Client: The target is the resolvase/invertase-type recombinase catalytic domain-containing protein from Nocardia jinanensis: MPYPYARRPSAQLRPTAIGFVRTEISGPHAPRHAEQIQRHARESGYRYLYTLRPPDDEPNPLTYVRALATALGAEVIIAFDLGQVDDRPALICDLGYRLETVCPHTVWAPSVPALVSGGAKV

The starting antibody Fv, with VH and VL each numbered sequentially, is: VH: EVQLVESGPGLVQPSQSLSITCTVSGFSLSDYPVHWVRQSPGKGLEWLGVIFDDDYTAYNAAFISRLSITKDNSKSQVFFKMNSLQPNDTAVYYCDRPLSFGFDPHYWGQGTLVTVSA VL: DVLMTQSPLSLPVSLGDQASISCRSSQTLDPLVLSLFLEWYLQKPGQSPKLLIYKASKRDYGVPDRFSGSGSGTDFTLKISRVEAEDLGVYYCFQFFRGTFTFGGGTKLEIK

Backbone model:
Amino acid sequence: MPYPYARRPSAQLRPTAIGFVRTEISGPHAPRHAEQIQRHARESGYRYLYTLRPPDDEPNPLTYVRALATALGAEVIIAFDLGQVDDRPALICDLGYRLETVCPHTVWAPSVPALVSGGAKV
Amino acid sequence: EVQLVESGPGLVQPSQSLSITCTVSGFSLSDYPVHWVRQSPGKGLEWLGVIFDDDYTAYNAAFISRLSITKDNSKSQVFFKMNSLQPNDTAVYYCDRPLSFGFDPHYWGQGTLVTVSA
Amino acid sequence: DVLMTQSPLSLPVSLGDQASISCRSSQTLDPLVLSLFLEWYLQKPGQSPKLLIYKASKRDYGVPDRFSGSGSGTDFTLKISRVEAEDLGVYYCFQFFRGTFTFGGGTKLEIK
């Protein structure tokens, strides 16, 4: 007999992540950067939801990725490098999201408590 | 060209399980989530669930106890299974690839009618 | 869970009339998040749903400019400036929130 939430409790214990690739920065490497981001997420034990690729004409791509993370209930934003966030990781972390980069590998902890699916945690 | 095609049984007896296969072409299931939606005369469109790039799933709370979505990226197929069907589960079932959160075109399958006999 | 409430449920019009359809979200989030992931769909009889508006106000490719979306916060409106016969069908709003997706109850646009 399956538990009503057997897969959901296990999934809720593993942090969820989205990837972020700005095509105007990654250029022809955008597909490779996306693959490396996905691989990083799996190796880190994250539940990977989606790779956001804002169009070039999006005026506020960093605000948009934060909005998507909120809407998905994601806790982690993964980018290839800090250039993808205009070298301003605080724009992500000060709003409660963990930022990770792939090359070089860096981890930027949130400045406030992280939001998790299903509620706030301390 | 992006396409999604649902293949289902047409008729299901009460209390039995429903299985529908969505076959996709023109994109990779490792790059895009796929959603399941149904439409019934009584409730219009209902979102049922989604499978994300890494096989993580989310379900409408009303269906989570009896619904399972899986996929096989190498076959370009998404599998929908719902248990314990009742006559009010009669609906047209769709798989779709949503607008990628405002950026890519949204594509719907043609839908497959599933009738649960009384 | 988020509830999307549409009104009216049925909207009879004459051809050439303006039509206005409302959608309200029961959840309050950052207004940017709610509008970025608010969409409008039209389903004509016998067809799959088709996207009309995304990001609350942007028309999808090929959608005539007589369709316009507006709104902020929790309240959104779809307007049709001059209803044509091909506009008849059921209109749905749709919003994405916390990993789940929710349709409104639908508004049937019909000739009267």

Consultant: All structures and binding effects here are computed estimates that experiments would have to confirm.

Client: As a first step, does the VH S30A/VL L32F variant outperform the starting design at binding?

Consultant: No, it is predicted to underperform. VH S30 in CDR-H1 hydrogen-bonds through its backbone to target Q38, while VL L32 in CDR-L1 only grazes target T63. Alanine could keep a backbone bond, and the variant has no reliable pose, so the cause is unclear.

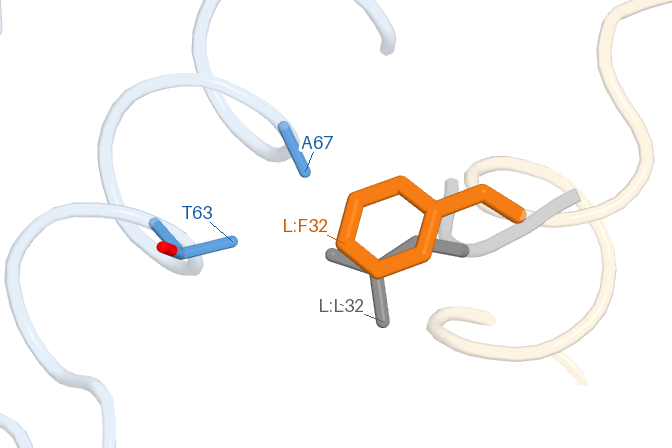
VL L32F beside target T63 and A67, with the old side chain gray, the new one orange and target residues blue. Only one of the repeated predictions is pictured each time, with dashes for its possible hydrogen bonds; the text goes by what most predictions agree on, which may be fewer bonds.

Client: Is it true, as my colleague thinks, that VH F52Y/D53W binds more poorly than the running best?

Consultant: Yes, predicted binding is far weaker. In CDR-H2, VH F52 rests against target L49 and L72, and VH D53 skims Q38 and the target loop from Y48 to T51. A hydroxyl among leucines or a bulky indole against that loop may fit badly, but the new contacts are uncertain.

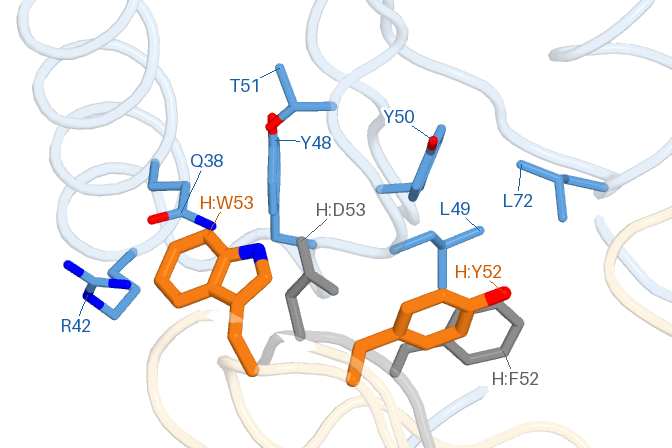
VH F52Y/D53W laid onto the earlier pose, near target Y48, L49, Y50 and L72.

Client: Does VH S30A/F101I make this a better binder?

Consultant: No, a worse one in the predictions, with no dependable pose. Besides changing VH S30 next to target Q38, it removes a CDR-H3 ring that lies against target Y50 and L68. Branched isoleucine may cover them less well, though either mutation could be responsible.

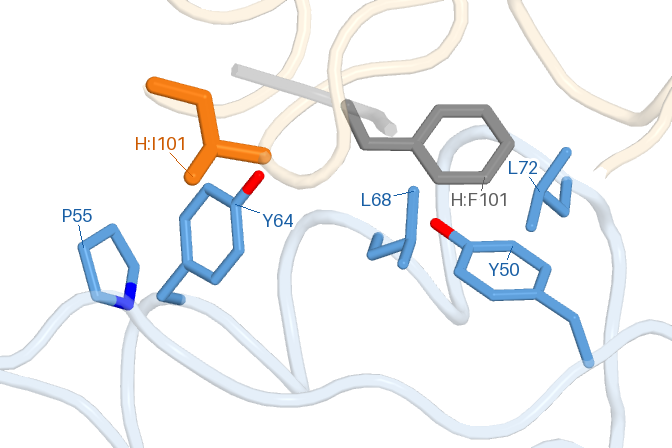
VH F101I with target Y50, Y64, L68 and L72.

Client: Would VH D31Y/F52L likely compromise the hold on the target?

Consultant: Yes, the modelled hold is much weaker. VH D31 only brushes target Y50 and R53, but tyrosine removes a negative charge near that arginine. Leucine at VH 52 offers target L49 and L72 less surface than phenylalanine. Both are plausible costs, unconfirmed without a clear pose.

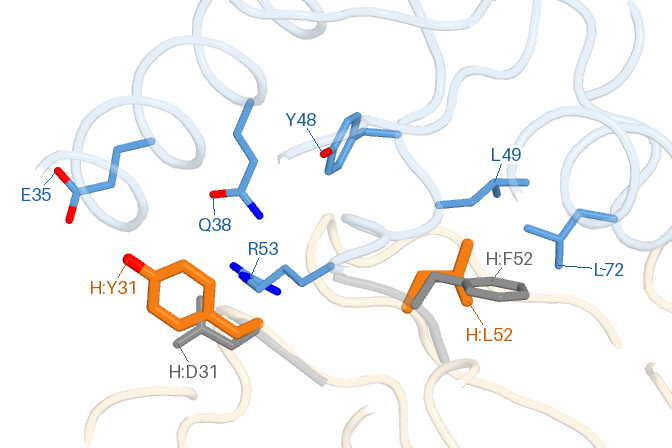
VH D31Y/F52L laid onto the earlier pose, near target Q38, L49, R53 and L72.

Client: What happens to affinity when VH F52I/VL F37R is introduced?

Consultant: Predicted affinity falls sharply, and the variant cannot be placed reliably. VL F37 in CDR-L1 covers Y64, A67, L68 and A71 on a target helix. Arginine would bring charge onto that hydrophobic face, while VH 52 loses its ring at the same time.

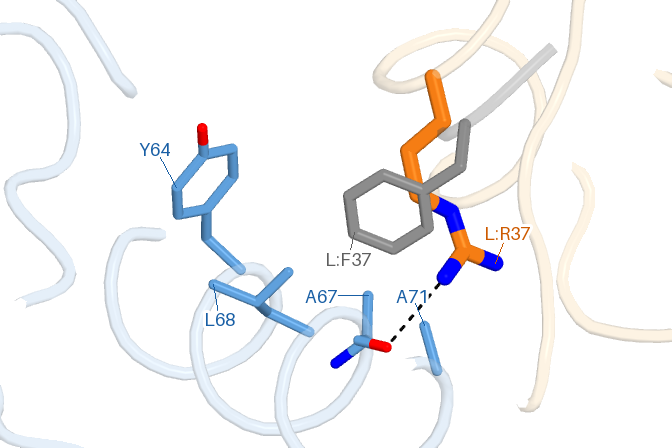
VL F37R with target Y64, A67, L68 and A71.

Client: Does VH F103A/VL F96Y reduce affinity?

Consultant: Yes, it greatly reduces computed affinity. VH F103 in CDR-H3 contacts target L52, P54, P55 and Y64, a span alanine cannot fill. VL F96 in CDR-L3 meets target A71 and L72, whose side chains offer a hydroxyl no partner. With the pose unresolved, either could matter.

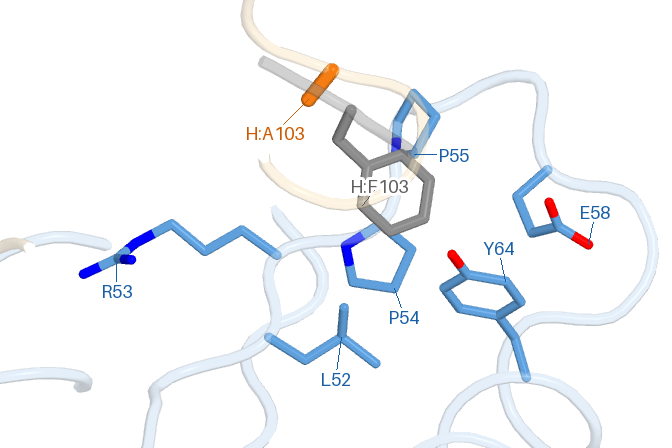
VH F103A laid onto the earlier pose, near target L52, P54, P55 and Y64.

Client: Does the VH Y56D variant outperform the running best?

Consultant: No, it is predicted to underperform badly. VH Y56 in CDR-H2 lies against target R47 and L49. Aspartate could in principle pair with the arginine, but no convincing pose emerges, suggesting that this design depends on the ring's packing.

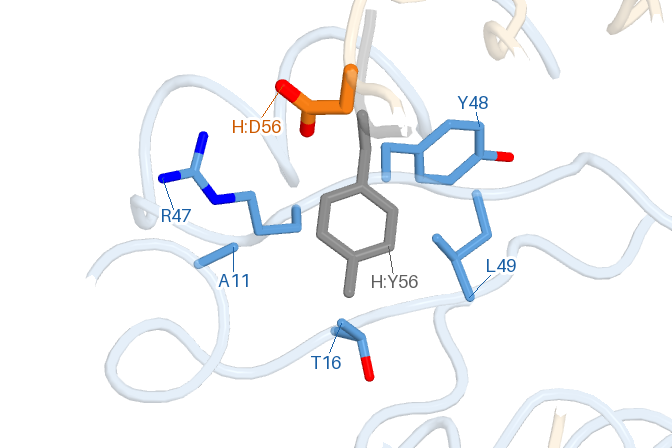
VH Y56D laid onto the earlier pose, near target R47, Y48 and L49.

Client: My colleague thinks VH D54N binds more poorly than the running best. What is your opinion?

Consultant: The predictions agree, by a wide margin. VH D54 forms a salt bridge with target R42 and touches Y48. Asparagine keeps the size but drops the charge, so the starting design probably relies on that bridge, although the variant's placement is uncertain. No mutation so far is carried forward.

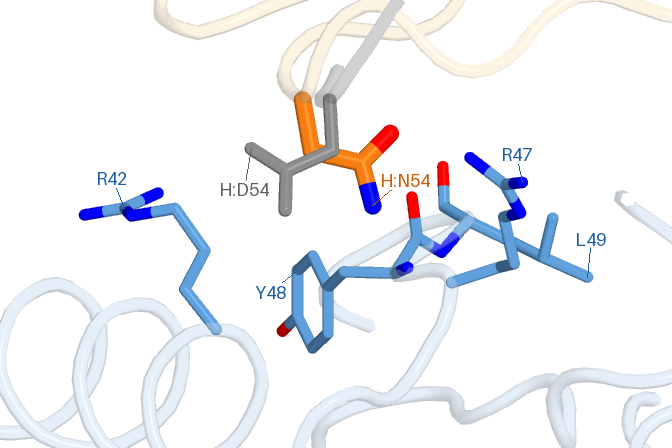
VH D54N laid onto the earlier pose, near target R42 and Y48.

Client: Does VH F52W/D54L make this a better binder?

Consultant: Yes, a far better one as modelled, and it becomes the running best. VH W52 meets target L49 and L72 as phenylalanine does, with a larger ring. VH L54 gives up the salt bridge and lies against target Q38, R42 and Y48. Nonpolar packing may repay the lost charge in a way asparagine cannot, but neither mutation can be credited alone.

The pose also shifts. VH D53 settles against target L49 and Y50, and VL F97 against A71. Meanwhile VH P33 leaves target Y50, VL K55 loses its salt bridge to E58, and VL G99 loses its backbone bond to A71.

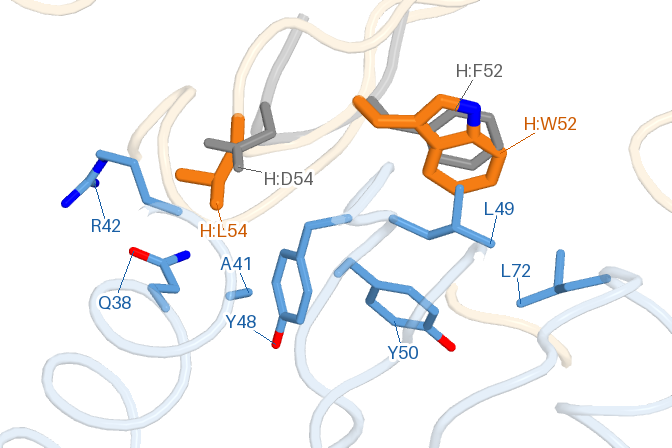
VH F52W/D54L with target Q38, R42, Y48, L49 and L72.

Client: Would VH Y56D, made on this design, likely compromise the hold?

Consultant: Unlikely; the hold is predicted to tighten, and the mutation is kept. VH D56 trades the ring's contact with target L49 for salt bridges to R14 and R47. The VH T57 backbone also bonds to target R47, and VH P33 and S100 regain contact with Y50.

The same mutation is very costly in the starting design. Perhaps VH W52 and L54 now secure the loop, or position it so that the carboxylate reaches the arginines.

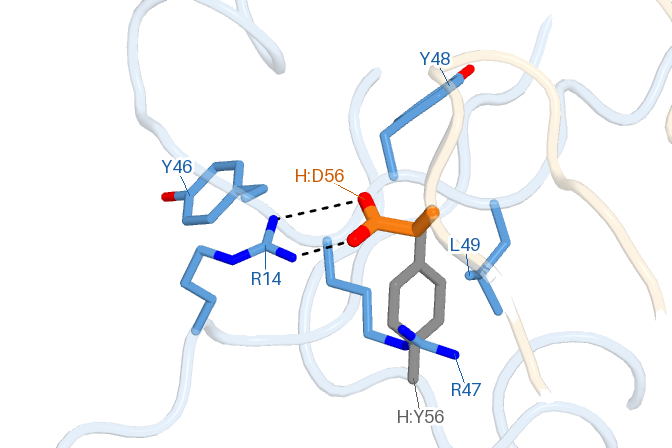
VH Y56D with target R14, R47 and L49.

Client: What happens to affinity with VH D53L/G102D?

Consultant: Predicted affinity rises, and both join the running best. VH L53 keeps the backbone bond to target L49 and spreads its packing across Y48, L49 and Y50. VH G102 hardly reaches target Y64, whereas D102 hydrogen-bonds to target Y50 and the R53 backbone and nestles against L52.

In exchange, VH S100 loses its bond to target Y50, and VH F103 leaves L52 and P54. The fuller engagement of this target loop seems to outweigh that, though each mutation's share is unknown.

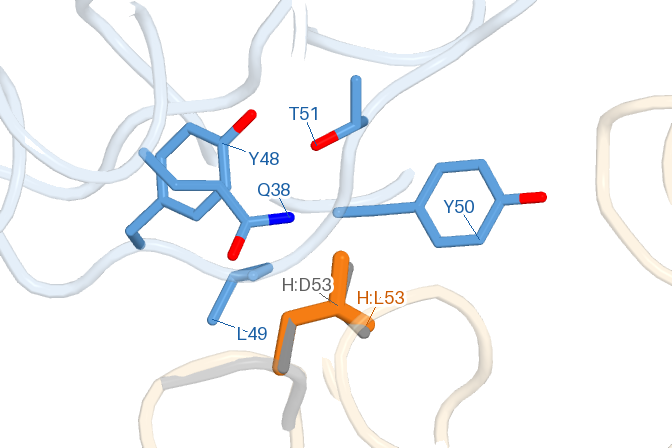
VH D53L with target Y48, L49 and Y50.

Client: Does VH D56Y/D102G reduce affinity?

Consultant: Yes, it reduces computed affinity, so both aspartates stay. VH Y56 hydrogen-bonds to target R47 and touches L49 but cannot form the salt bridges, and VH G102 makes no lasting contact. The pose shifts and VH F103 recovers target L52 and P54, apparently too little compensation.

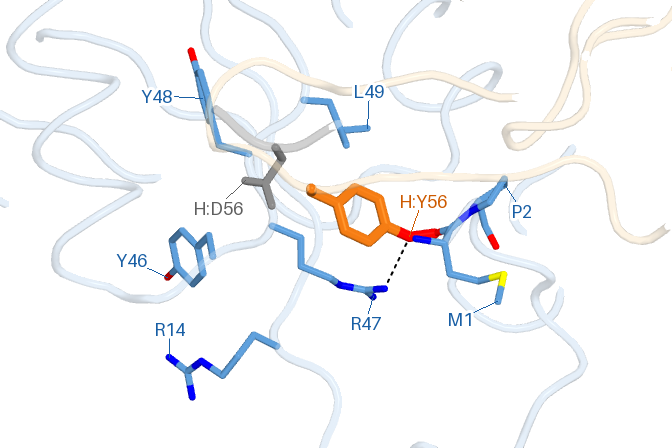
VH D56Y with target R14, R47 and L49.

Client: Does the VL D30S variant outperform the running best?

Consultant: No, they are predicted to perform alike, and it is not kept. Neither residue at this CDR-L1 position stays in touch with the target, which probably explains the indifference.

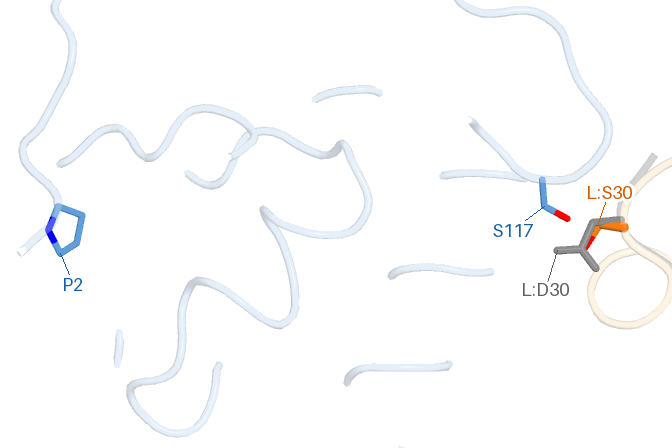
VL D30S with target P2 and S117.

Client: Is it true, as my colleague thinks, that VH S30N/F101Y binds more poorly?

Consultant: No, predicted binding is comparable, and the running best stands. VH N30 loses the backbone bond to target Q38. VH Y101 preserves phenylalanine's packing against target Y50, L68 and L72 and its backbone bond to Y64. Elsewhere, VL gains backbone bonds to target T70 and A71, while VH W52 leaves L72 and VH L53 loses its bond to L49. These changes may roughly cancel.

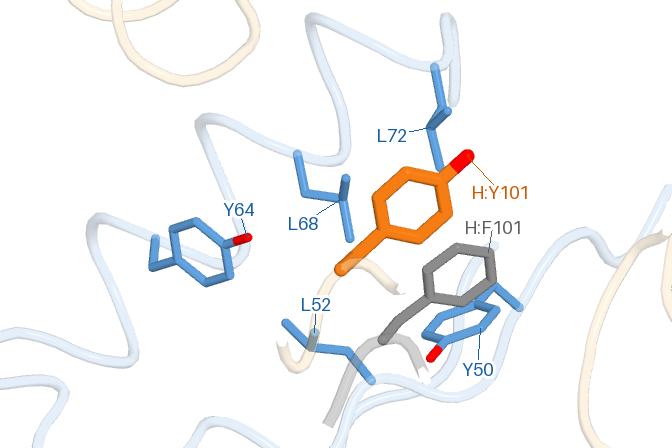
VH F101Y with target Y50, Y64, L68 and L72.

Client: Does VH F101Y/VL K55Y make this a better binder?

Consultant: No, a worse one by prediction, so it is dropped. VH Y101 again keeps the ring's contacts. VL K55 in CDR-L2 has its salt bridge to target E58 back in the running best, and tyrosine swaps that for packing against Y64. The pose shifts, taking VL V33 off target A67 and VL F37 off Y64. Given the previous step, losing the lysine is the likelier cause, though it is not tested alone.

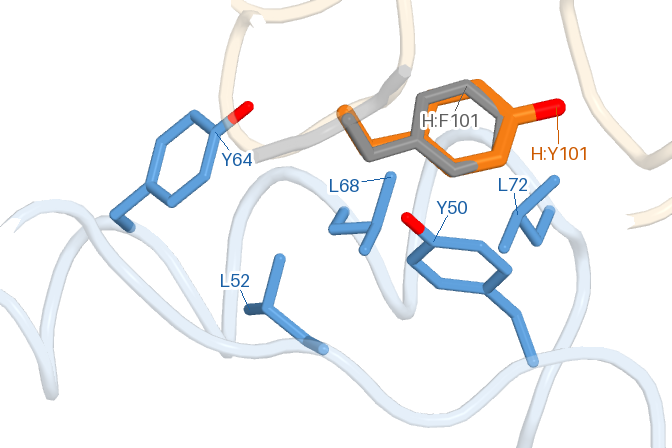
VH F101Y amid target Y50, L52, Y64, L68 and L72.

Client: Would VH L54H/D56G likely compromise the hold?

Consultant: Yes, the expected hold is far weaker. VH H54 adds hydrogen bonds to target Q38, R42 and the Y48 backbone. However, VH G56 forfeits the bridges to target R14 and R47, VH T57 loses its bond to R47, and VH F101 leaves L72. The missing charge and a more flexible loop may dominate, but histidine could contribute too.

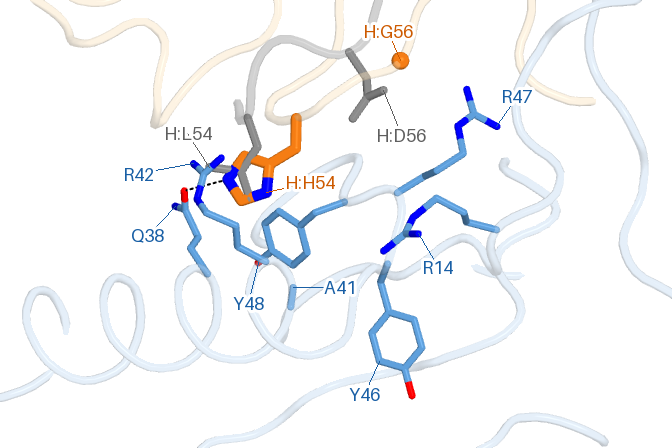
VH L54H/D56G with target R14, Q38, R42, R47 and Y48.

Client: Which design is best overall?

Consultant: VH F52W/D53L/D54L/Y56D/G102D with VL unchanged, which has a confidently modelled interface and is predicted to bind far better than the start: VH: EVQLVESGPGLVQPSQSLSITCTVSGFSLSDYPVHWVRQSPGKGLEWLGVIWLLDDTAYNAAFISRLSITKDNSKSQVFFKMNSLQPNDTAVYYCDRPLSFDFDPHYWGQGTLVTVSA VL: DVLMTQSPLSLPVSLGDQASISCRSSQTLDPLVLSLFLEWYLQKPGQSPKLLIYKASKRDYGVPDRFSGSGSGTDFTLKISRVEAEDLGVYYCFQFFRGTFTFGGGTKLEIK

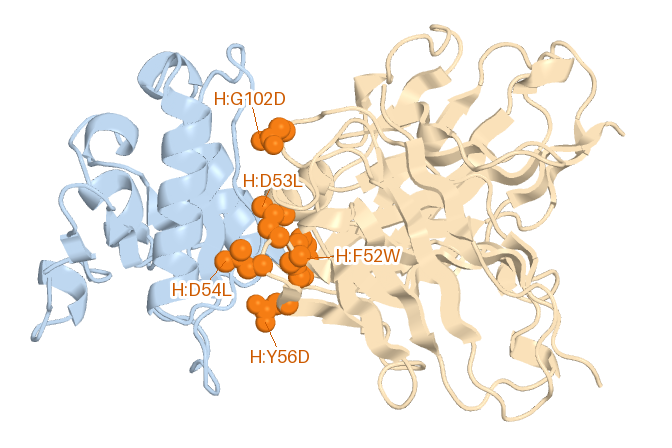
The whole final complex, target pale blue and binder pale orange, with side chains that differ from the start as orange spheres.

Client: What does this target want from a binder?

Consultant: The predictions favor a hydrophobic CDR-H2, with tryptophan at VH 52 and leucines at 53 and 54 covering target R42, Y48 to Y50, and L72. With VH W52 and L54 in place, they favor aspartate at VH 56 facing target R14 and R47. Aspartate at VH 102 suits target Y50 and the R53 backbone, and lysine at VL 55 suits E58. Aromatic rings at VH 101 and 103 and VL 37 and 96 cover the target helix from Y64 to L72.

They disfavor variants that replace the rings at VH 52, 101 or 103 with aliphatic side chains, put charge at VL 37, or remove the final salt bridges at VH 56 or VL 55, although that evidence comes from paired mutations. Extra hydrogen bonds are no guarantee of improvement, and a charge that suits one design can be costly when its neighbors differ.